An aspartate, its charge set among the hydrophobic side chains of a helix, marked this site on bacterial transaldolase. Beside that helix ran a β-strand whose edge offered backbone hydrogen bonds to a partner.

The target sequence: MKLIQDLAKAGVKQNVTALMTLEQVRDVTHALAHGPSAYISVFAGRIADTGCDPLSIMRDALTIMQPYAQLELIWASPRELLNVIQADEIGCHIITVTNDILKKLETIGKDLMEFSLETVKMFRSDAIAAGFELVISEEEAFV

The starting binder, a 77-residue minibinder: RERYELGDDDNVEVFLAFGRSPQRPPVSNVMSDAQARDVARLARLLLPYLPARELRFVYVNEDGEEVEVVVDPNSDQ

In silico complex, binder last:
């Protein structure tokens, strides 16, 4: 924390990253409070990987940061396309997206009935391609 | 699996800034202008679902220049 504060006093614009807890957000926010504009990156995807709901943590992080208009929150490591929409809805400033999320944008707004049917057809096709046709001849065997 | 020009096995990471952010977003990974056009095209698909109605990112092109892209309902492709 002291290095972050010293860099802020020196006028260095920082992206303080790999945060996962509200205590970390609070400590970093206070270290940056009187410095230049800066980013705080919370690894929401890694929070989710532990079974915790990242949305409540990200909302509370925004509340902690709210008095300091020069500080912006980055939603890092999203796991789902839905996370992009959620980030905007709660008032987050920036979200990082990778190739995996970018590719899913082609399916945004896709009709869910059609998507379900395509998924079932894909499962049937994959079973056939794997050579399991000799084992499965009854439709209820797939259920 | 057919990929768009994004996703040649590199971990392309883009900092997408919503319209409420007045700051220039952090610089994203180096990418070609073609990759950046695909990112902008894909990002435009988000706009109907976002209150923000604007997305921005900055990338480094193959010449080493930082380029800012703004995606909004009025932007050209």
């Amino acid at each position: 924390m002291k290095l972050i504060q010293d860099l802020a006093k020196a006028g260095v614009k920082q992206n303080v990253t790999a945060l996962m807890t509200l205590e970390q957000v609070r400590d970093v926010t206070h270290a940056l409070a009187h410095g230049p504009s800066a980013y705080i990156s919370v690894f929401a995807g890694r929070i989710a990987d532990t079974g915790c709901d990242p949305l409540s943590i990200m909302r509370d992080a925004l509340t902690i940061m709210q008095p300091y208009a020069q500080l912006e929150l980055i939603w890092a490591s999203p796991r789902e396309l839905l996370n992009v929409i959620q980030a905007d809805e709660i008032g987050c400033h920036i979200i990082t997206v990778t190739n995996d999320i970018l590719k899913k944008l082609e399916t945004i707004g896709k009709d869910l009935m059609e998507f379900s049917l395509e998924t079932v057809k894909m499962f049937r096709s994959d079973a056939i391609a794997a050579g399991f046709e000799l084992v499965i001849s009854e439709e209820e065997a797939f259920v | 699996r057919e990929r768009y020009e994004l996703g040649d096995d590199d971990n392309v990471e883009v900092f997408l800034a919503f319209g409420r952010s007045p700051q220039r977003p952090p610089v994203s990974n180096v990418m070609s202008d073609a990759q950046a056009r695909d990112v902008a095209r894909l990002a435009r698909l988000l706009l109907p679902y976002l209150p923000a109605r604007e997305l921005r990112f900055v990338y480094v092109n193959e010449d080493g220049e930082e380029v800012e892209v703004v995606v909004d309902p009025n932007s050209d492709q």

All structures were modelled, and computation alone decided whether a change helped binding, hurt it or made no difference.

At the outset, binder strand 1 paired with the target's backbone from H93 to V97, and helix 1 lay against target V84, I85, L102 and L105. Binder R20 formed a salt bridge with the aspartate, D88. Each design was made from the best so far, the parent sequence, and its replacements were kept only if it came out ahead.

The first design, L6→M with Y49→L, scored level with the parent sequence. Leucine at the end of helix 1 reached target I85 and I108 as tyrosine had, suggesting that an aliphatic side chain could cover this greasy patch too. Loop position 6 went from grazing target N99 to having no stable contact.

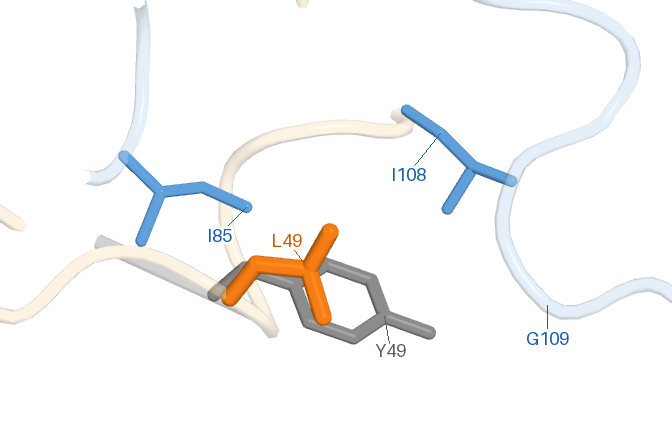
Y49→L beside target I85, I108 and G109, with the old side chain in gray, the new one in orange and target residues in blue. In every panel, a dashed line is a polar contact in that particular model; the text follows the consensus of the predictions, so the two can differ.

Y4→N and V12→M together left predicted binding essentially unchanged. Neither residue at position 4 engaged the target steadily. Position 12 held target N99 through a backbone hydrogen bond, which methionine could make as readily as valine.

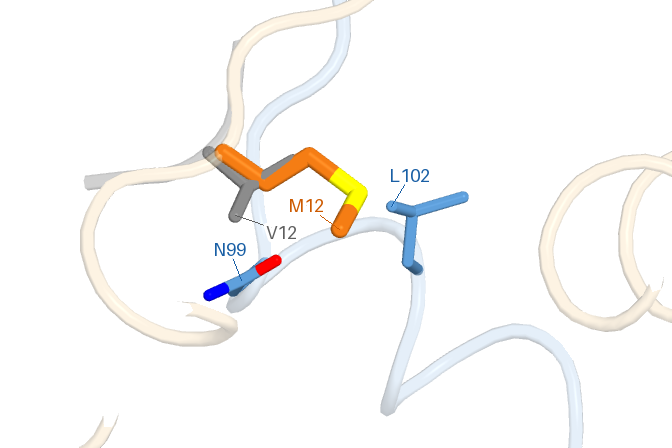
V12→M near target N99 and L102.

With E5→R and P51→R, the design outperformed its parent in silico and became the new parent sequence. P51, in the loop after helix 1, had only brushed target D88. Arginine hydrogen-bonded to D88 through its backbone, lay against target E89 and bonded to that residue's backbone. Unlike proline, it has an amide hydrogen to donate, and its charge suits this acidic corner. Position 5 made no stable contact either way, so R51 was the likelier contributor, though it was not tested alone.

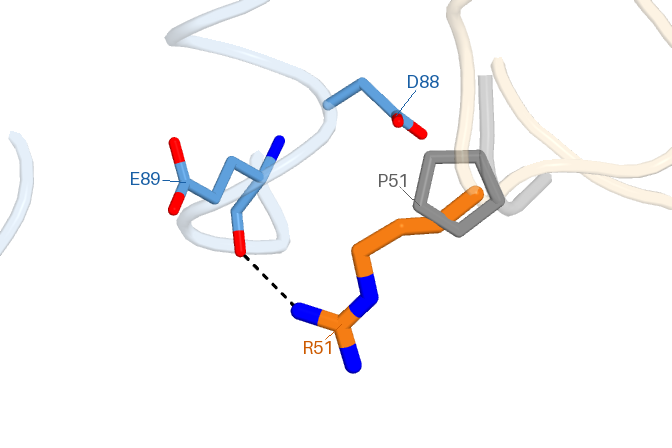
P51→R beside target D88 and E89.

A design combining A17→G, F18→L and R51→P scored below the parent sequence. Restoring proline removed the hydrogen bonds from position 51 to target D88 and E89, and neighbouring binder A52 lost its bond to D88. In strand 1, L18 kept its backbone pairing but no longer reached target V84 or I94, while G17 stayed peripheral, as alanine had been. The reversal fitted a useful role for R51 without isolating it.

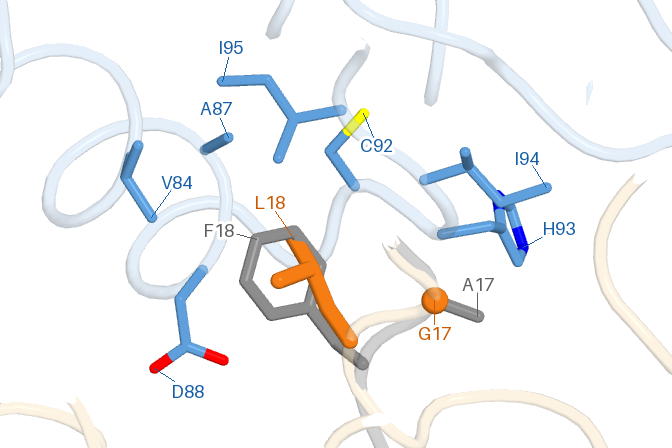
F18→L and A17→G with target V84, A87, D88 and C92 to I95.

R1→L, Y4→F and L45→G made no appreciable difference to the score. Positions 1 and 4 stayed free of the target. L45, in helix 1, had only skimmed target L105, E106 and I108 in the parent, which may explain why its side chain could be spared.

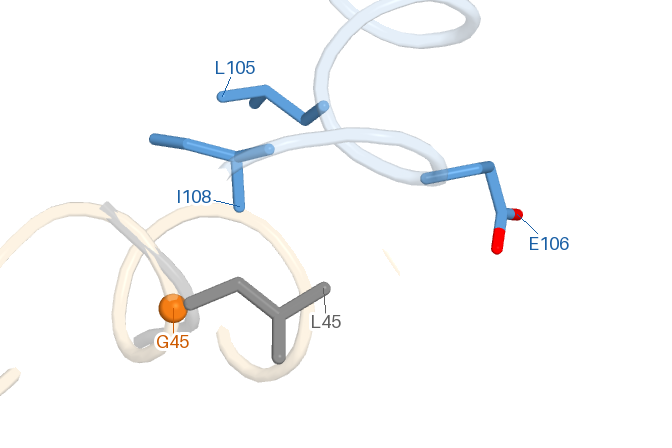
L45→G near target L105, E106 and I108.

The design carrying R5→S, E13→L and L16→S was predicted to bind far more weakly. L16 had paired with the backbone of target I95, whereas serine had no steady contact, and position 13 shifted from target T98 to V97. S5 merely grazed target N99, and the binder's N-terminal loop lost its hold on target N99, L102 and K103. Serine favors strands less than leucine does and buries little surface, so disturbed pairing was a plausible cause.

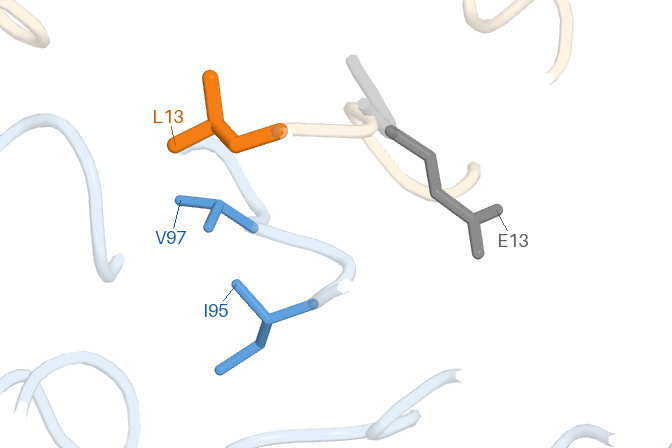
E13→L near target I95 and V97, with the old binder laid onto the new pose.

L6→I, L16→Y and V39→N underperformed in silico. Y16 preserved the backbone bond to target I95 and added contact with V97, but polar N39 in helix 1 scarcely met target L102, which valine had covered. Position 6 also left L102, moving to target T17, and the salt bridge from binder D8 to target K103 disappeared. The loss could not be assigned to one replacement.

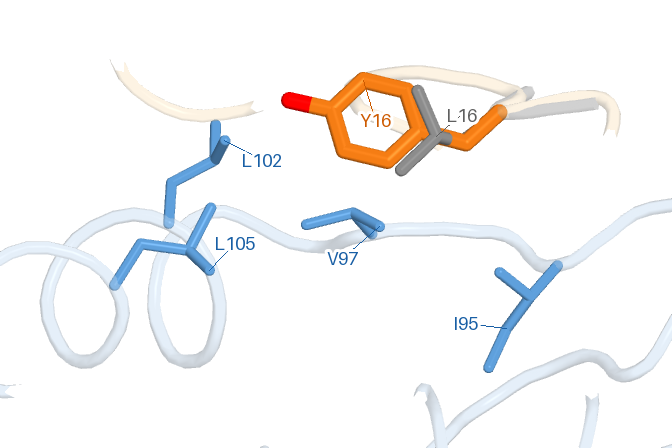
L16→Y among target I95, V97, L102 and L105.

Predicted binding fell steeply with L42→G and L46→K, both in helix 1. L42 had rested on target L102, L105 and E106, and glycine retained only a trace of contact with L105. K46 still reached target V84 and L105, and now I108, but brought a charge into hydrophobic surroundings. Lost packing, a more flexible helix and the cost of burying that charge could all have contributed.

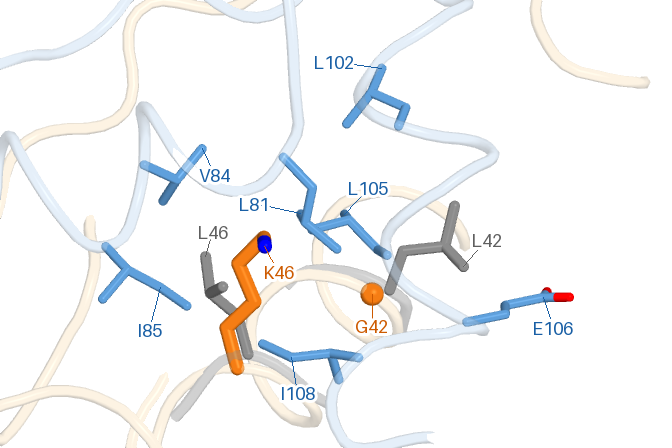
L46→K and L42→G facing target L81, V84, I85, L102, L105, E106 and I108.

P22→K, Q23→L and A43→L yielded a design that scored above the parent sequence and took its place. In the loop after strand 1, K22 made a backbone hydrogen bond to target E72, where proline had lacked any stable contact. L23 also bonded to E72 through its backbone and added target Y39 to glutamine's contacts with S37 and E72. L43 stayed at the margin near target L102 and L105. The gain probably came from a better-seated loop, with leucine suiting the tyrosine ring.

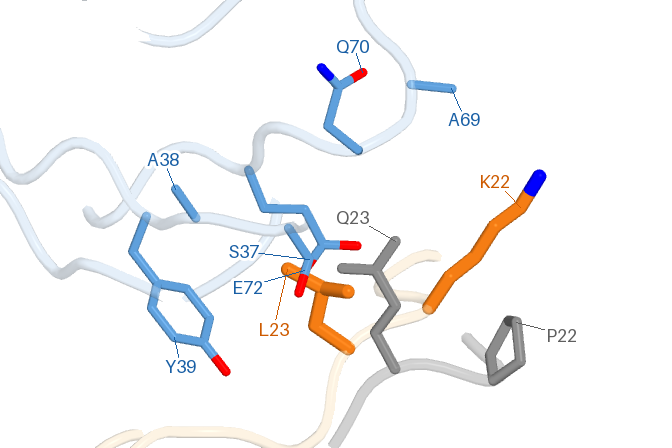
Q23→L and P22→K near target S37, A38, Y39, A69, Q70 and E72.

The combination of D10→P, R20→K and L46→F scored far below the parent. P10 lost the backbone hydrogen bond to target N99. K20 kept a positive charge but gave up arginine's salt bridge to target D88 and its bonds to the D88 and C92 backbones, settling by G91 and H93 instead. F46 touched more of the target than leucine had, adding L81, I85 and I108, so wider contact was no guarantee of a better design.

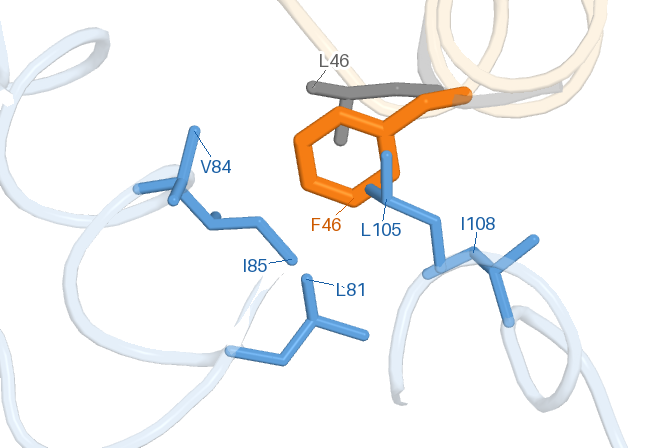
L46→F against target L81, V84, I85, L105 and I108.

D38→A with D76→P was predicted to bind more tightly, and this design became the parent sequence. Neither position, in helix 1 and near the C-terminus respectively, touched the target steadily before or after, and the salt bridge from binder R41 to target E106 was lost. The contacts did not explain the improvement.

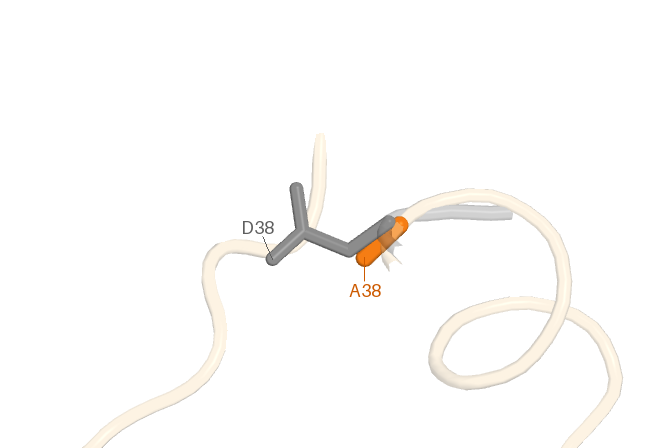
D38→A, with no target residue close enough to be drawn.

A17→V and V39→S scored on a par with the parent. Valine, well suited to a strand, made firmer contact with target I94, while serine largely withdrew from target L102. Either both effects were small or they offset each other.

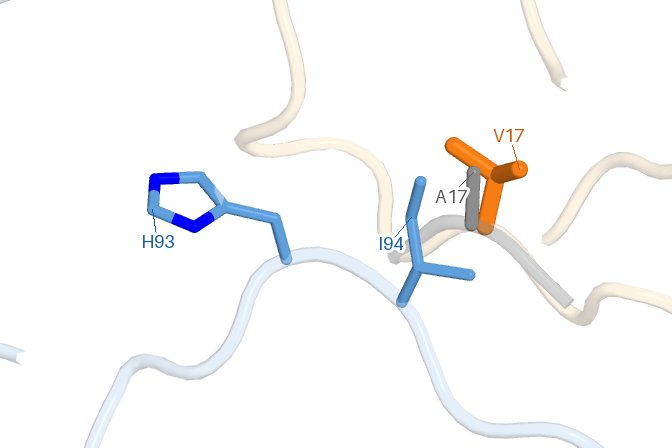
A17→V beside target H93 and I94.

The computed outcome also held steady for E13→D and F18→L. D13 stayed against target T98 and added a hydrogen bond to the N99 backbone. L18 gave up target V84 and C92 but kept A87, D88, I95 and the pairing with H93. Its tolerance here suggested that the earlier decline involving F18→L owed more to the accompanying replacements.

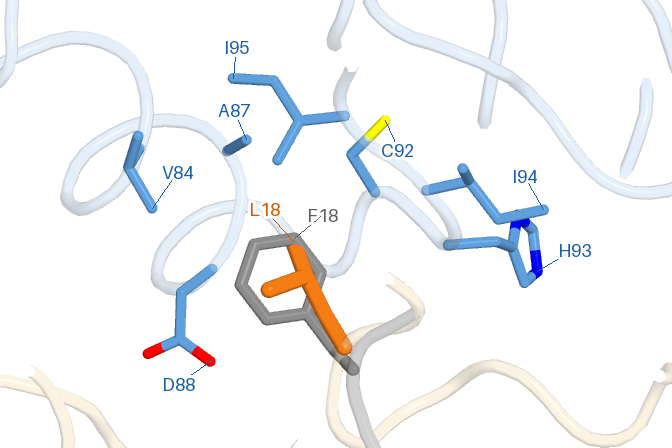
F18→L with target V84, A87, D88 and C92 to I95.

A17→Y paired with K22→R underperformed the parent in silico. Tyrosine reached target I94, as valine had, but R22 lost lysine's backbone hydrogen bond to target E72. The ring may have crowded the nearby loop, or arginine may have fitted it less well despite having the same charge.

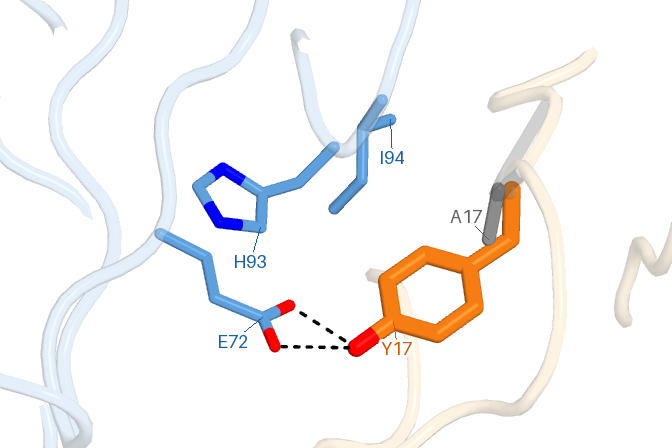
A17→Y near target E72, H93 and I94.

Weaker binding was predicted for L16→F, S21→N and P26→I. F16 retained leucine's contacts and extended to target V84, but binder F18 slipped away from target C92. In the following loop, N21 lost serine's hydrogen bond to target E72 and its contact with H93, and I26 kept target Y39 but not I74. The larger side chains seemingly fitted less well as a group.

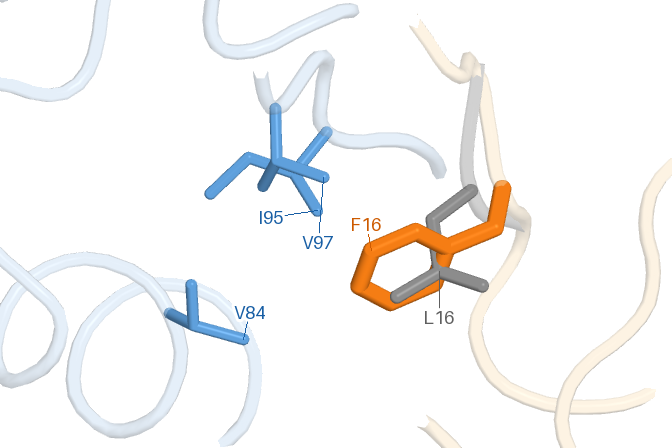
L16→F beside target V84, I95 and V97.

P26→L and L50→K likewise scored below the parent sequence. Leucine, like isoleucine, met target Y39 but missed I74, hinting that proline's compact ring helped shape this loop. K50, just after helix 1, stayed beside target D88 without forming a salt bridge and lost leucine's hydrophobic contact with target I85.

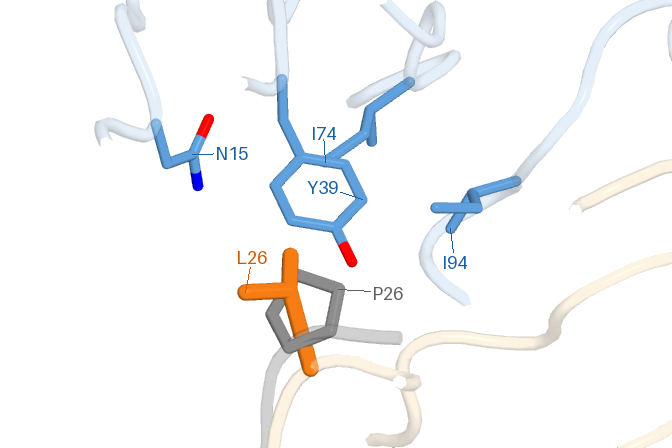
P26→L near target N15, Y39, I74 and I94.

The best design overall was the one that introduced D38→A and D76→P, having inherited E5→R, P51→R, P22→K, Q23→L and A43→L. It scored far above the starting binder, and its interface was predicted with confidence. In its final model, R5 and R51 formed salt bridges with target E106 and E89, respectively.

Its sequence: RERYRLGDDDNVEVFLAFGRSKLRPPVSNVMSDAQARAVARLLRLLLPYLRARELRFVYVNEDGEEVEVVVDPNSPQ

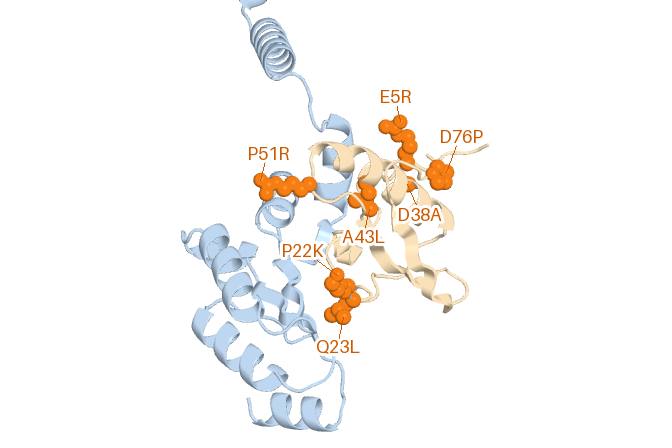
The final complex, with the target in pale blue, the binder in pale orange and side chains that differ from the start as orange spheres.

For this target, the predictions favored a binder strand paired along target H93 to V97, with leucine at 16 and phenylalanine or leucine at 18. They favored leucines at binder 42, 46 and 50 over the hydrophobic surface of target V84, I85, L102 and L105, and arginines at 20 and 51 beside target D88 and E89. Near target E72 and Y39, the preferred loop carried S21, K22, L23 and P26. Binder positions 1, 4, 12, 45 and 49 tolerated the replacements tried.

Although most evidence came from combined replacements, the predictions argued against proline at binder 10, 22 or 51, where backbone hydrogen bonds were available, and against serine at 16, glycine at 42 and lysine at 20, 46 or 50. They also disfavored aromatic rings at 16, 17 and 46, which added contacts only in designs that scored lower.